# Nanobody substitutions against a Chloroflexota metallopeptidase family protein

Target, a metallopeptidase family protein from Chloroflexota: MISISREQFESLVREALSQLPNEVRNHLNNVDVVVDGSASTSQLVGTGIPNEMELLGLYEGIPLTERYGYDLVLPDKITLFQKPIETICETQEQITEEIKATIVHEIGHHFGIDDDRLHNLGL

Starting nanobody, numbered sequentially along the chain: QWQLVESGGGLVQAGGSLRLSCTASGFTVSGYLMGWYRQTAGNEREWVAFIFRSGSTNYADSVKGRFTISRDNAKNTVYLQMNSLKPEDTAVYYCATIRHGRPTRISWGQGTPVTVSS

Backbone model:
Amino acid sequence: MISISREQFESLVREALSQLPNEVRNHLNNVDVVVDGSASTSQLVGTGIPNEMELLGLYEGIPLTERYGYDLVLPDKITLFQKPIETICETQEQITEEIKATIVHEIGHHFGIDDDRLHNLGL
Amino acid sequence: QWQLVESGGGLVQAGGSLRLSCTASGFTVSGYLMGWYRQTAGNEREWVAFIFRSGSTNYADSVKGRFTISRDNAKNTVYLQMNSLKPEDTAVYYCATIRHGRPTRISWGQGTPVTVSS
């Protein structure tokens, strides 16, 4: 287990983003990548995951019908949960690799890229 | 299709020993973090032990010095050696790994029950 500052964690997120394959990176043009310490109650309820330390990453799309009818356009987002990720890692390099794996697979599964194709992209 | 199958649970007297096994299919255990969780009736699953890709290990304080996690890459299997068992170790034990996407989370097999009698 390792513990680092939010600033250091966000630096590792930027490093991970720079290492993504082009197919995955192209999907991120309209997707925010954000960091929280751990999942919120609403995220745990929405995923059916009972413990915040069990959820490491989550892709969320926000339908237009849930935006109070004010026609606000919000990008989809991927949230990385710092505390669970730190718990399963020993080094900052392992955190970068876990962030990459999380982003690649959240994007891949959302946009229909199967696991075999993701492995062929080196991930 | 990833699958984890736990085995080796049973009834044992306090002070005794038991070895749990977790056989993986659909992936190679050496390429992933592997671990064990346990759950008592009416409670959330709790972490017990991890073995990292590097082979280093980490343990919950309640089991340090009594439990040992290991892996056998040739058999694609992870073990939990449980020594000096106590009645409070009674639980269903789950083998675990990280599954990425939909969402990225800790995922478990079906579990193997362990009962430690006094």

All structures and outcomes described here were computed, and none came from a binding measurement.

## 1. His100Asn/Arg105Met

Predicted affinity for the His100Asn/Arg105Met variant fell sharply. In the binder's CDR3, His100 had hydrogen-bonded to target Glu98 and rested against Ala101 and His105, while Arg105 lay against target Ile49. The variant could not be placed reliably on the target, and neither substitution could be blamed separately. The starting nanobody remained the parent sequence.

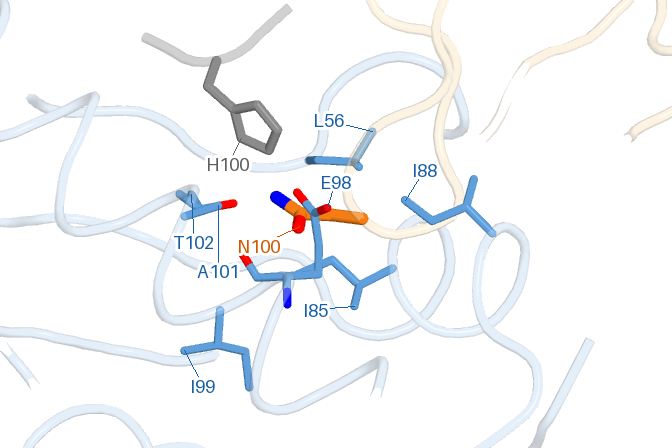
His100Asn laid onto the earlier pose near target Glu98, Ala101 and Thr102, with the old side chain gray, the new one orange and target residues blue. Each close-up shows one of several predicted models, with close polar atoms joined by dashes; the text goes by what most predictions agree on, which may be fewer bonds.

## 2. Pro103Gly/Thr104Ala

The Pro103Gly/Thr104Ala variant was predicted to leave the nanobody better able to bind. In CDR3, Gly103 gave up proline's packing against target Thr47, Leu55 and Leu58. Ala104 kept the backbone hydrogen bonds to the target strand at Leu56 and Gly57 but lost threonine's contacts with Thr102 and Glu106.

Elsewhere, binder Tyr32 gained contacts with target His105 and Asp115, and binder Phe52 with Glu97, although binder His100 lost its bond to Glu98. A more flexible, less bulky loop may have let the nanobody settle differently. Both substitutions entered the parent sequence.

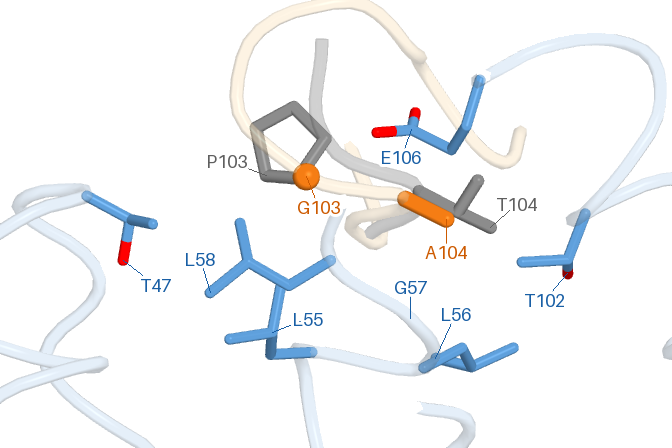
Pro103Gly/Thr104Ala beside target Leu55, Leu56, Gly57, Leu58 and Glu106.

## 3. Arg53Thr/Gly101Leu

Checked in silico, Arg53Thr/Gly101Leu looked like a downgrade. In CDR2, Thr53 kept the backbone hydrogen bond to target Glu97 and added one from its side chain, but lost arginine's reach to Ala101 and His105. In CDR3, Gly101 had bonded through its backbone to target Glu106, whereas Leu101 only grazed His109. Either loss could have mattered, and the parent sequence was kept.

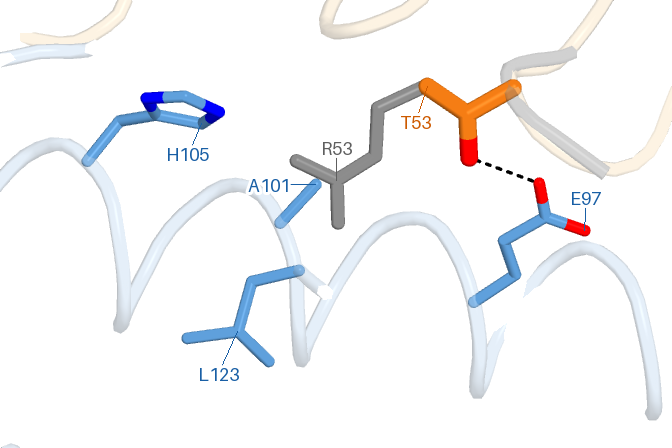
Arg53Thr near target Glu97, Ala101, His105 and Leu123.

## 4. Arg105Tyr

Predicted affinity for the Arg105Tyr variant stayed about the same. Both side chains at this CDR3 position lay against target Ile49, suggesting that an aromatic ring could stand in for the aliphatic stem of arginine. Binder Gly101 lost its backbone bond to target Glu106 without evident net cost. The substitution was not adopted from this design.

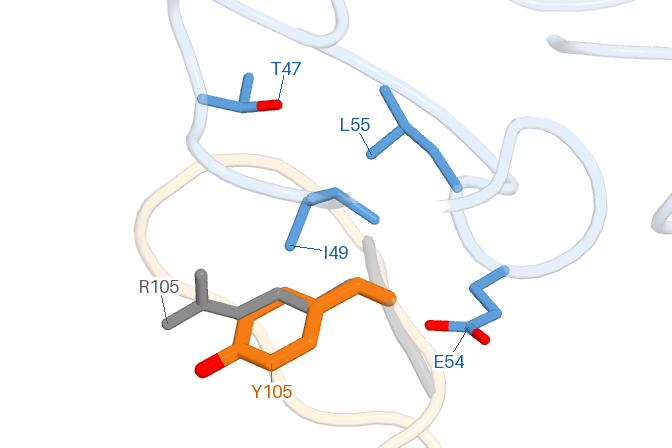
Arg105Tyr near target Thr47, Ile49, Glu54 and Leu55.

## 5. His100Leu

The His100Leu variant was expected to leave the nanobody far less able to bind. In the parent sequence, this CDR3 histidine sat against target His105 and hydrogen-bonded to Glu106. With leucine, no dependable binding arrangement emerged. Leucine's side chain cannot form hydrogen bonds, which probably made it a poor partner for this polar face of the helix. His100 was retained.

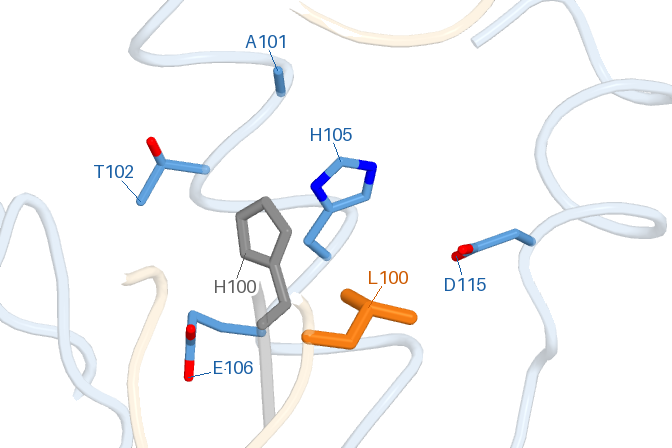
His100Leu near target Thr102, His105 and Glu106.

## 6. Ser30Arg/Arg105Tyr

In silico, Ser30Arg/Arg105Tyr looked like an upgrade. Ser30 in CDR1 had made no consistent contact, while the longer Arg30 reached target His119, lying against it and forming a hydrogen bond. Tyr105 in CDR3 touched target Leu55 as well as Ile49. Binder Gly31 and Arg102 gained hydrogen bonds to target His105 and Thr47, respectively.

Because Arg105Tyr alone had been neutral on the same parent sequence, the gain probably came from Arg30, possibly in concert with the tyrosine. Both substitutions were carried forward.

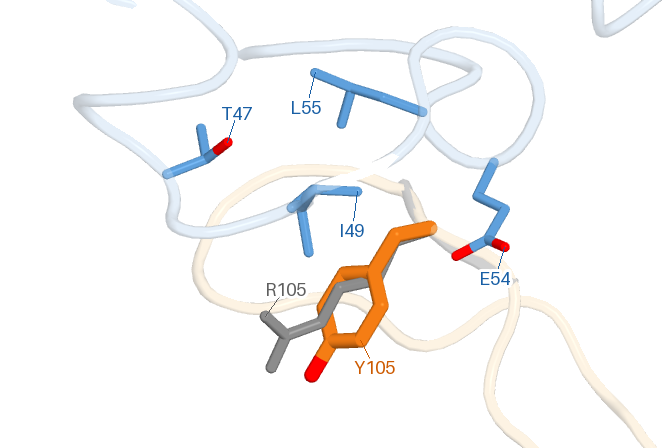
Arg105Tyr, here made alongside Ser30Arg, near target Ile49 and Leu55.

## 7. Phe50Leu

Predicted affinity for the Phe50Leu variant went up. Leucine preserved this CDR2 position's contact with target Ile88. The binder's framework Trp47 now also met Ile88 and hydrogen-bonded to the backbone of Thr87, while binder Arg53 lost a bond to the backbone of target Gly122. The smaller hydrophobic side chain may have let the target helix approach the framework. Leu50 joined the parent sequence.

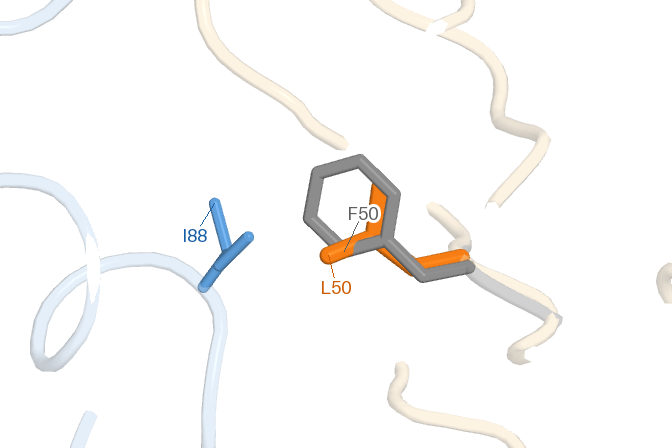
Phe50Leu beside target Ile88.

## 8. Tyr32Asn/Ala104Ile

The Tyr32Asn/Ala104Ile variant was predicted to be much less able to bind. Tyr32 in CDR1 had touched target His105 and hydrogen-bonded to Asp115, but the shorter Asn32 found no lasting partner. Ile104 in CDR3 kept the backbone pairing with target Leu56 and Gly57 and added contact with Thr102, yet lost the backbone bond to Glu106. Both the missing ring and the bulk beside the strand were possible causes. Neither substitution was kept.

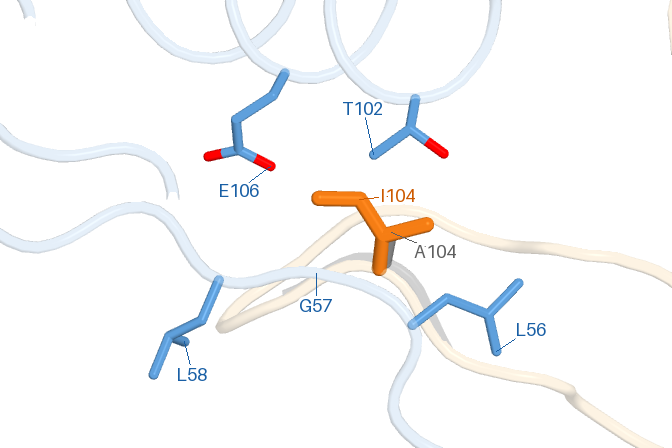
Ala104Ile among target Leu56, Gly57, Thr102 and Glu106.

## 9. Tyr32Asn/Ala104Ser

Checked in silico, Tyr32Asn/Ala104Ser looked like a wash. Binder Asn32 again lacked the tyrosine's contacts. Ser104, however, kept alanine's backbone bonds to target Leu56, Gly57 and Glu106, and its hydroxyl also bonded to Glu106.

This design differed from the previous one only at position 104, so serine was strongly favored over isoleucine, plausibly because space there was tight. Tyr32 may have been dispensable, or serine may have offset its loss. The parent sequence was unchanged.

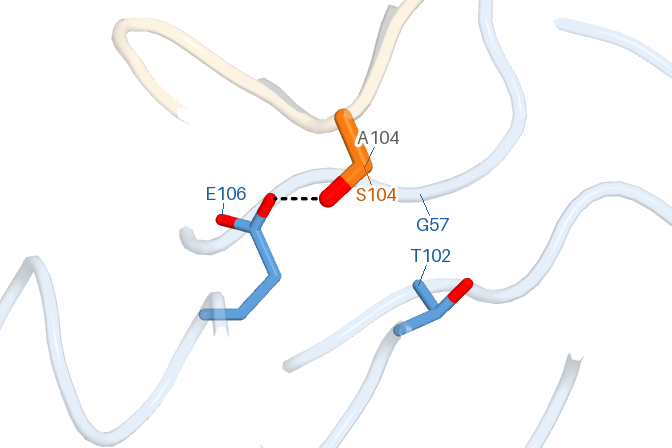
Ala104Ser near target Gly57, Thr102 and Glu106.

## 10. Ser54Asn/Asn58His

Predicted affinity for the Ser54Asn/Asn58His variant dropped steeply. In CDR2, Ser54 had bonded to target Glu97 through both backbone and side chain. Asn58 had bonded to target Gln94 and the backbone of Ile88 while touching Glu90. The variant had no trustworthy modelled position. Larger side chains may have upset these closely spaced hydrogen bonds, though their effects could not be separated. Both substitutions were discarded.

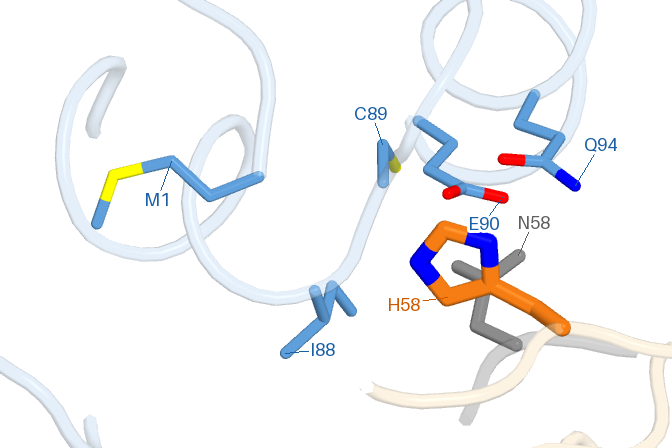
Asn58His near target Ile88, Cys89, Glu90 and Gln94.

## 11. Tyr32His/Asn58Tyr

The Tyr32His/Asn58Tyr variant was expected to bind far less well. It replaced both the CDR1 ring that met target His105 and Asp115 and the CDR2 amide that bridged target Ile88 and Gln94. The complex was too uncertain to show new contacts. As in design 10, a ring at binder position 58 may have fitted poorly, but neither design tested that alone. The parent sequence stood.

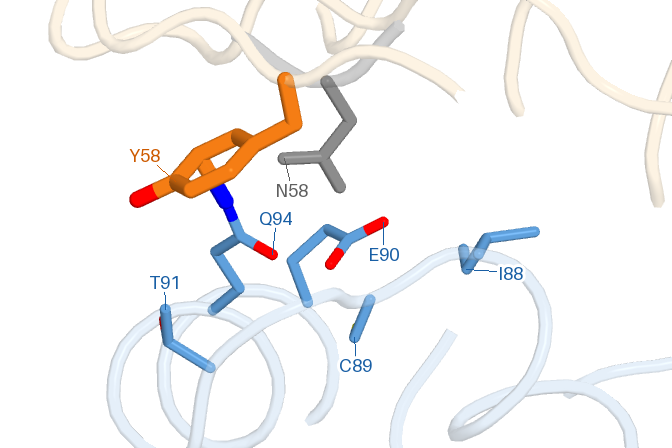
Asn58Tyr near target Ile88, Glu90, Thr91 and Gln94.

## 12. Phe52Ala

In silico, Phe52Ala looked like a major downgrade. The CDR2 phenylalanine had lain across target Cys89, Gln94 and Glu97, and without it the nanobody found no convincing placement. Alanine's methyl group presumably could not cover the same surface, leaving a gap amid the hydrogen bonds of CDR2. Phe52 was retained.

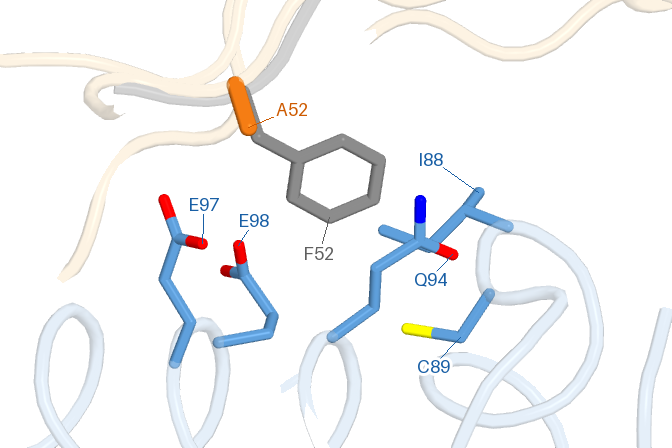
Phe52Ala laid onto the earlier pose near target Cys89, Gln94 and Glu97.

## 13. Leu50Phe/Ala104Thr

Predicted affinity for the Leu50Phe/Ala104Thr variant, which restored two starting residues, went far down. Phe50 still met target Ile88, but binder Trp47 lost its bond to Thr87, mirroring design 7. Thr104 kept the strand pairing, touched target Thr102 and added a side-chain bond to Glu106, while binder Gly31 and Tyr32 lost contacts with target His105. Extra bulk at either site may have shifted the nanobody enough to outweigh the added bond. Neither reversion was kept.

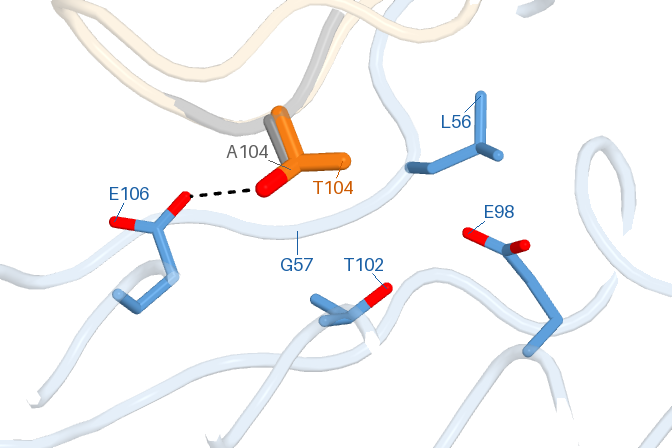
Ala104Thr near target Leu56, Gly57, Thr102 and Glu106.

## 14. Gly101Phe/Arg102Asn

The Gly101Phe/Arg102Asn variant was modelled as much less able to bind. In CDR3, Phe101 rested against target Glu106 and His109, which glycine had only brushed. Asn102, however, lost arginine's hold on target Thr47 and Ile49 and made just glancing contacts elsewhere. Binder Ala104 also lost its contacts with Glu106, suggesting that the loop had been displaced. The parent sequence was kept.

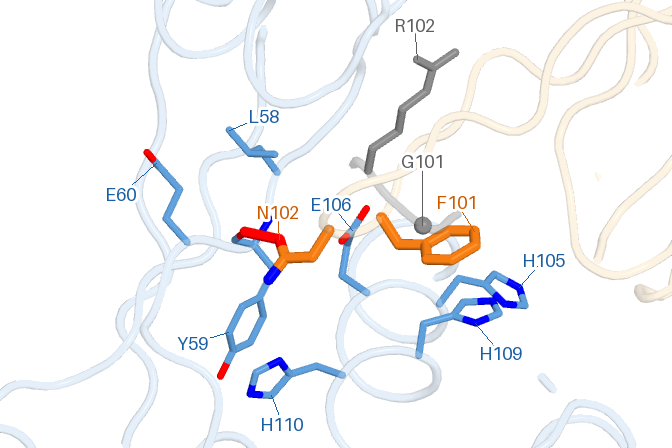
Gly101Phe/Arg102Asn near target Leu58, Tyr59, Glu106 and His109.

## 15. Ile98Leu

Checked in silico, Ile98Leu looked like a large downgrade. Both isomers at this CDR3 position touched target Leu56, so the local contact did not explain the result. Elsewhere, binder His100 and Arg102 lost hydrogen bonds to target Glu106 and Thr47, and binder Tyr32 lost packing against Asp115, although binder Lys64 gained a salt bridge to Glu90. Isoleucine's branching may have helped to shape the loop. Ile98 was retained.

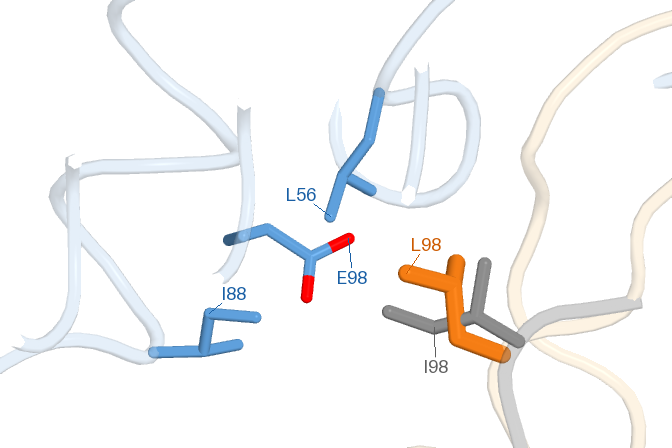
Ile98Leu near target Leu56, Ile88 and Glu98.

## Final design

Design 7 was the best overall. It carried Ser30Arg/Phe50Leu/Pro103Gly/Thr104Ala/Arg105Tyr, had a confidently modelled interface and was predicted to bind far better than the starting nanobody.

Final sequence: QWQLVESGGGLVQAGGSLRLSCTASGFTVRGYLMGWYRQTAGNEREWVALIFRSGSTNYADSVKGRFTISRDNAKNTVYLQMNSLKPEDTAVYYCATIRHGRGAYISWGQGTPVTVSS

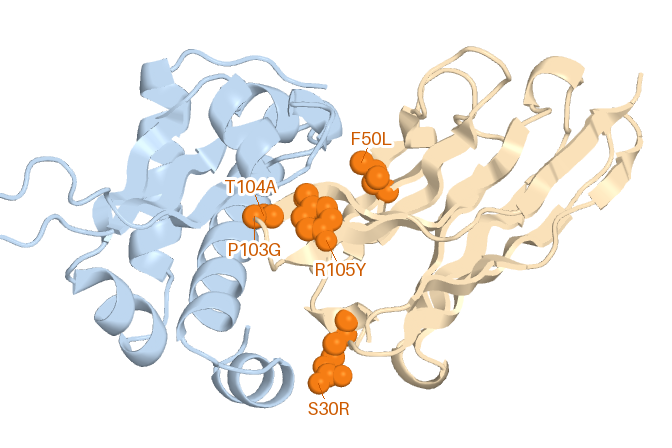
The final complex, with the target pale blue, the binder pale orange and side chains that differ from the start as orange spheres.

## What this target wants from a binder

The predictions favored a CDR3 that paired its backbone with the target, through Ala104 to Leu56 and Gly57 and through Ile106 to Glu54. Small residues suited this stretch, with glycine at 103 and alanine, or possibly serine, at 104. Around it, the preferred binder had isoleucine at 98, a hydrogen-bonding histidine at 100 facing target His105 and Glu106, and Arg102 reaching target Thr47 and Ile49. Either tyrosine or arginine served at binder position 105.

In CDR2, the predictions favored leucine over phenylalanine at 50, sharing target Ile88 with Trp47, and the large ring of Phe52. Arg53 and the small polar Ser54, Ser56 and Asn58 supplied hydrogen bonds around target Gln94 and Glu97. In CDR1, a long polar side chain at 30 reached target His119, with Tyr32 covering His105 and Asp115.

The clearest things to avoid were leucine at 98 or 100, alanine at 52 and isoleucine at 104. Rings at 58 and bulky residues at 101 also accompanied weaker predicted binding, although they were only tested alongside other substitutions.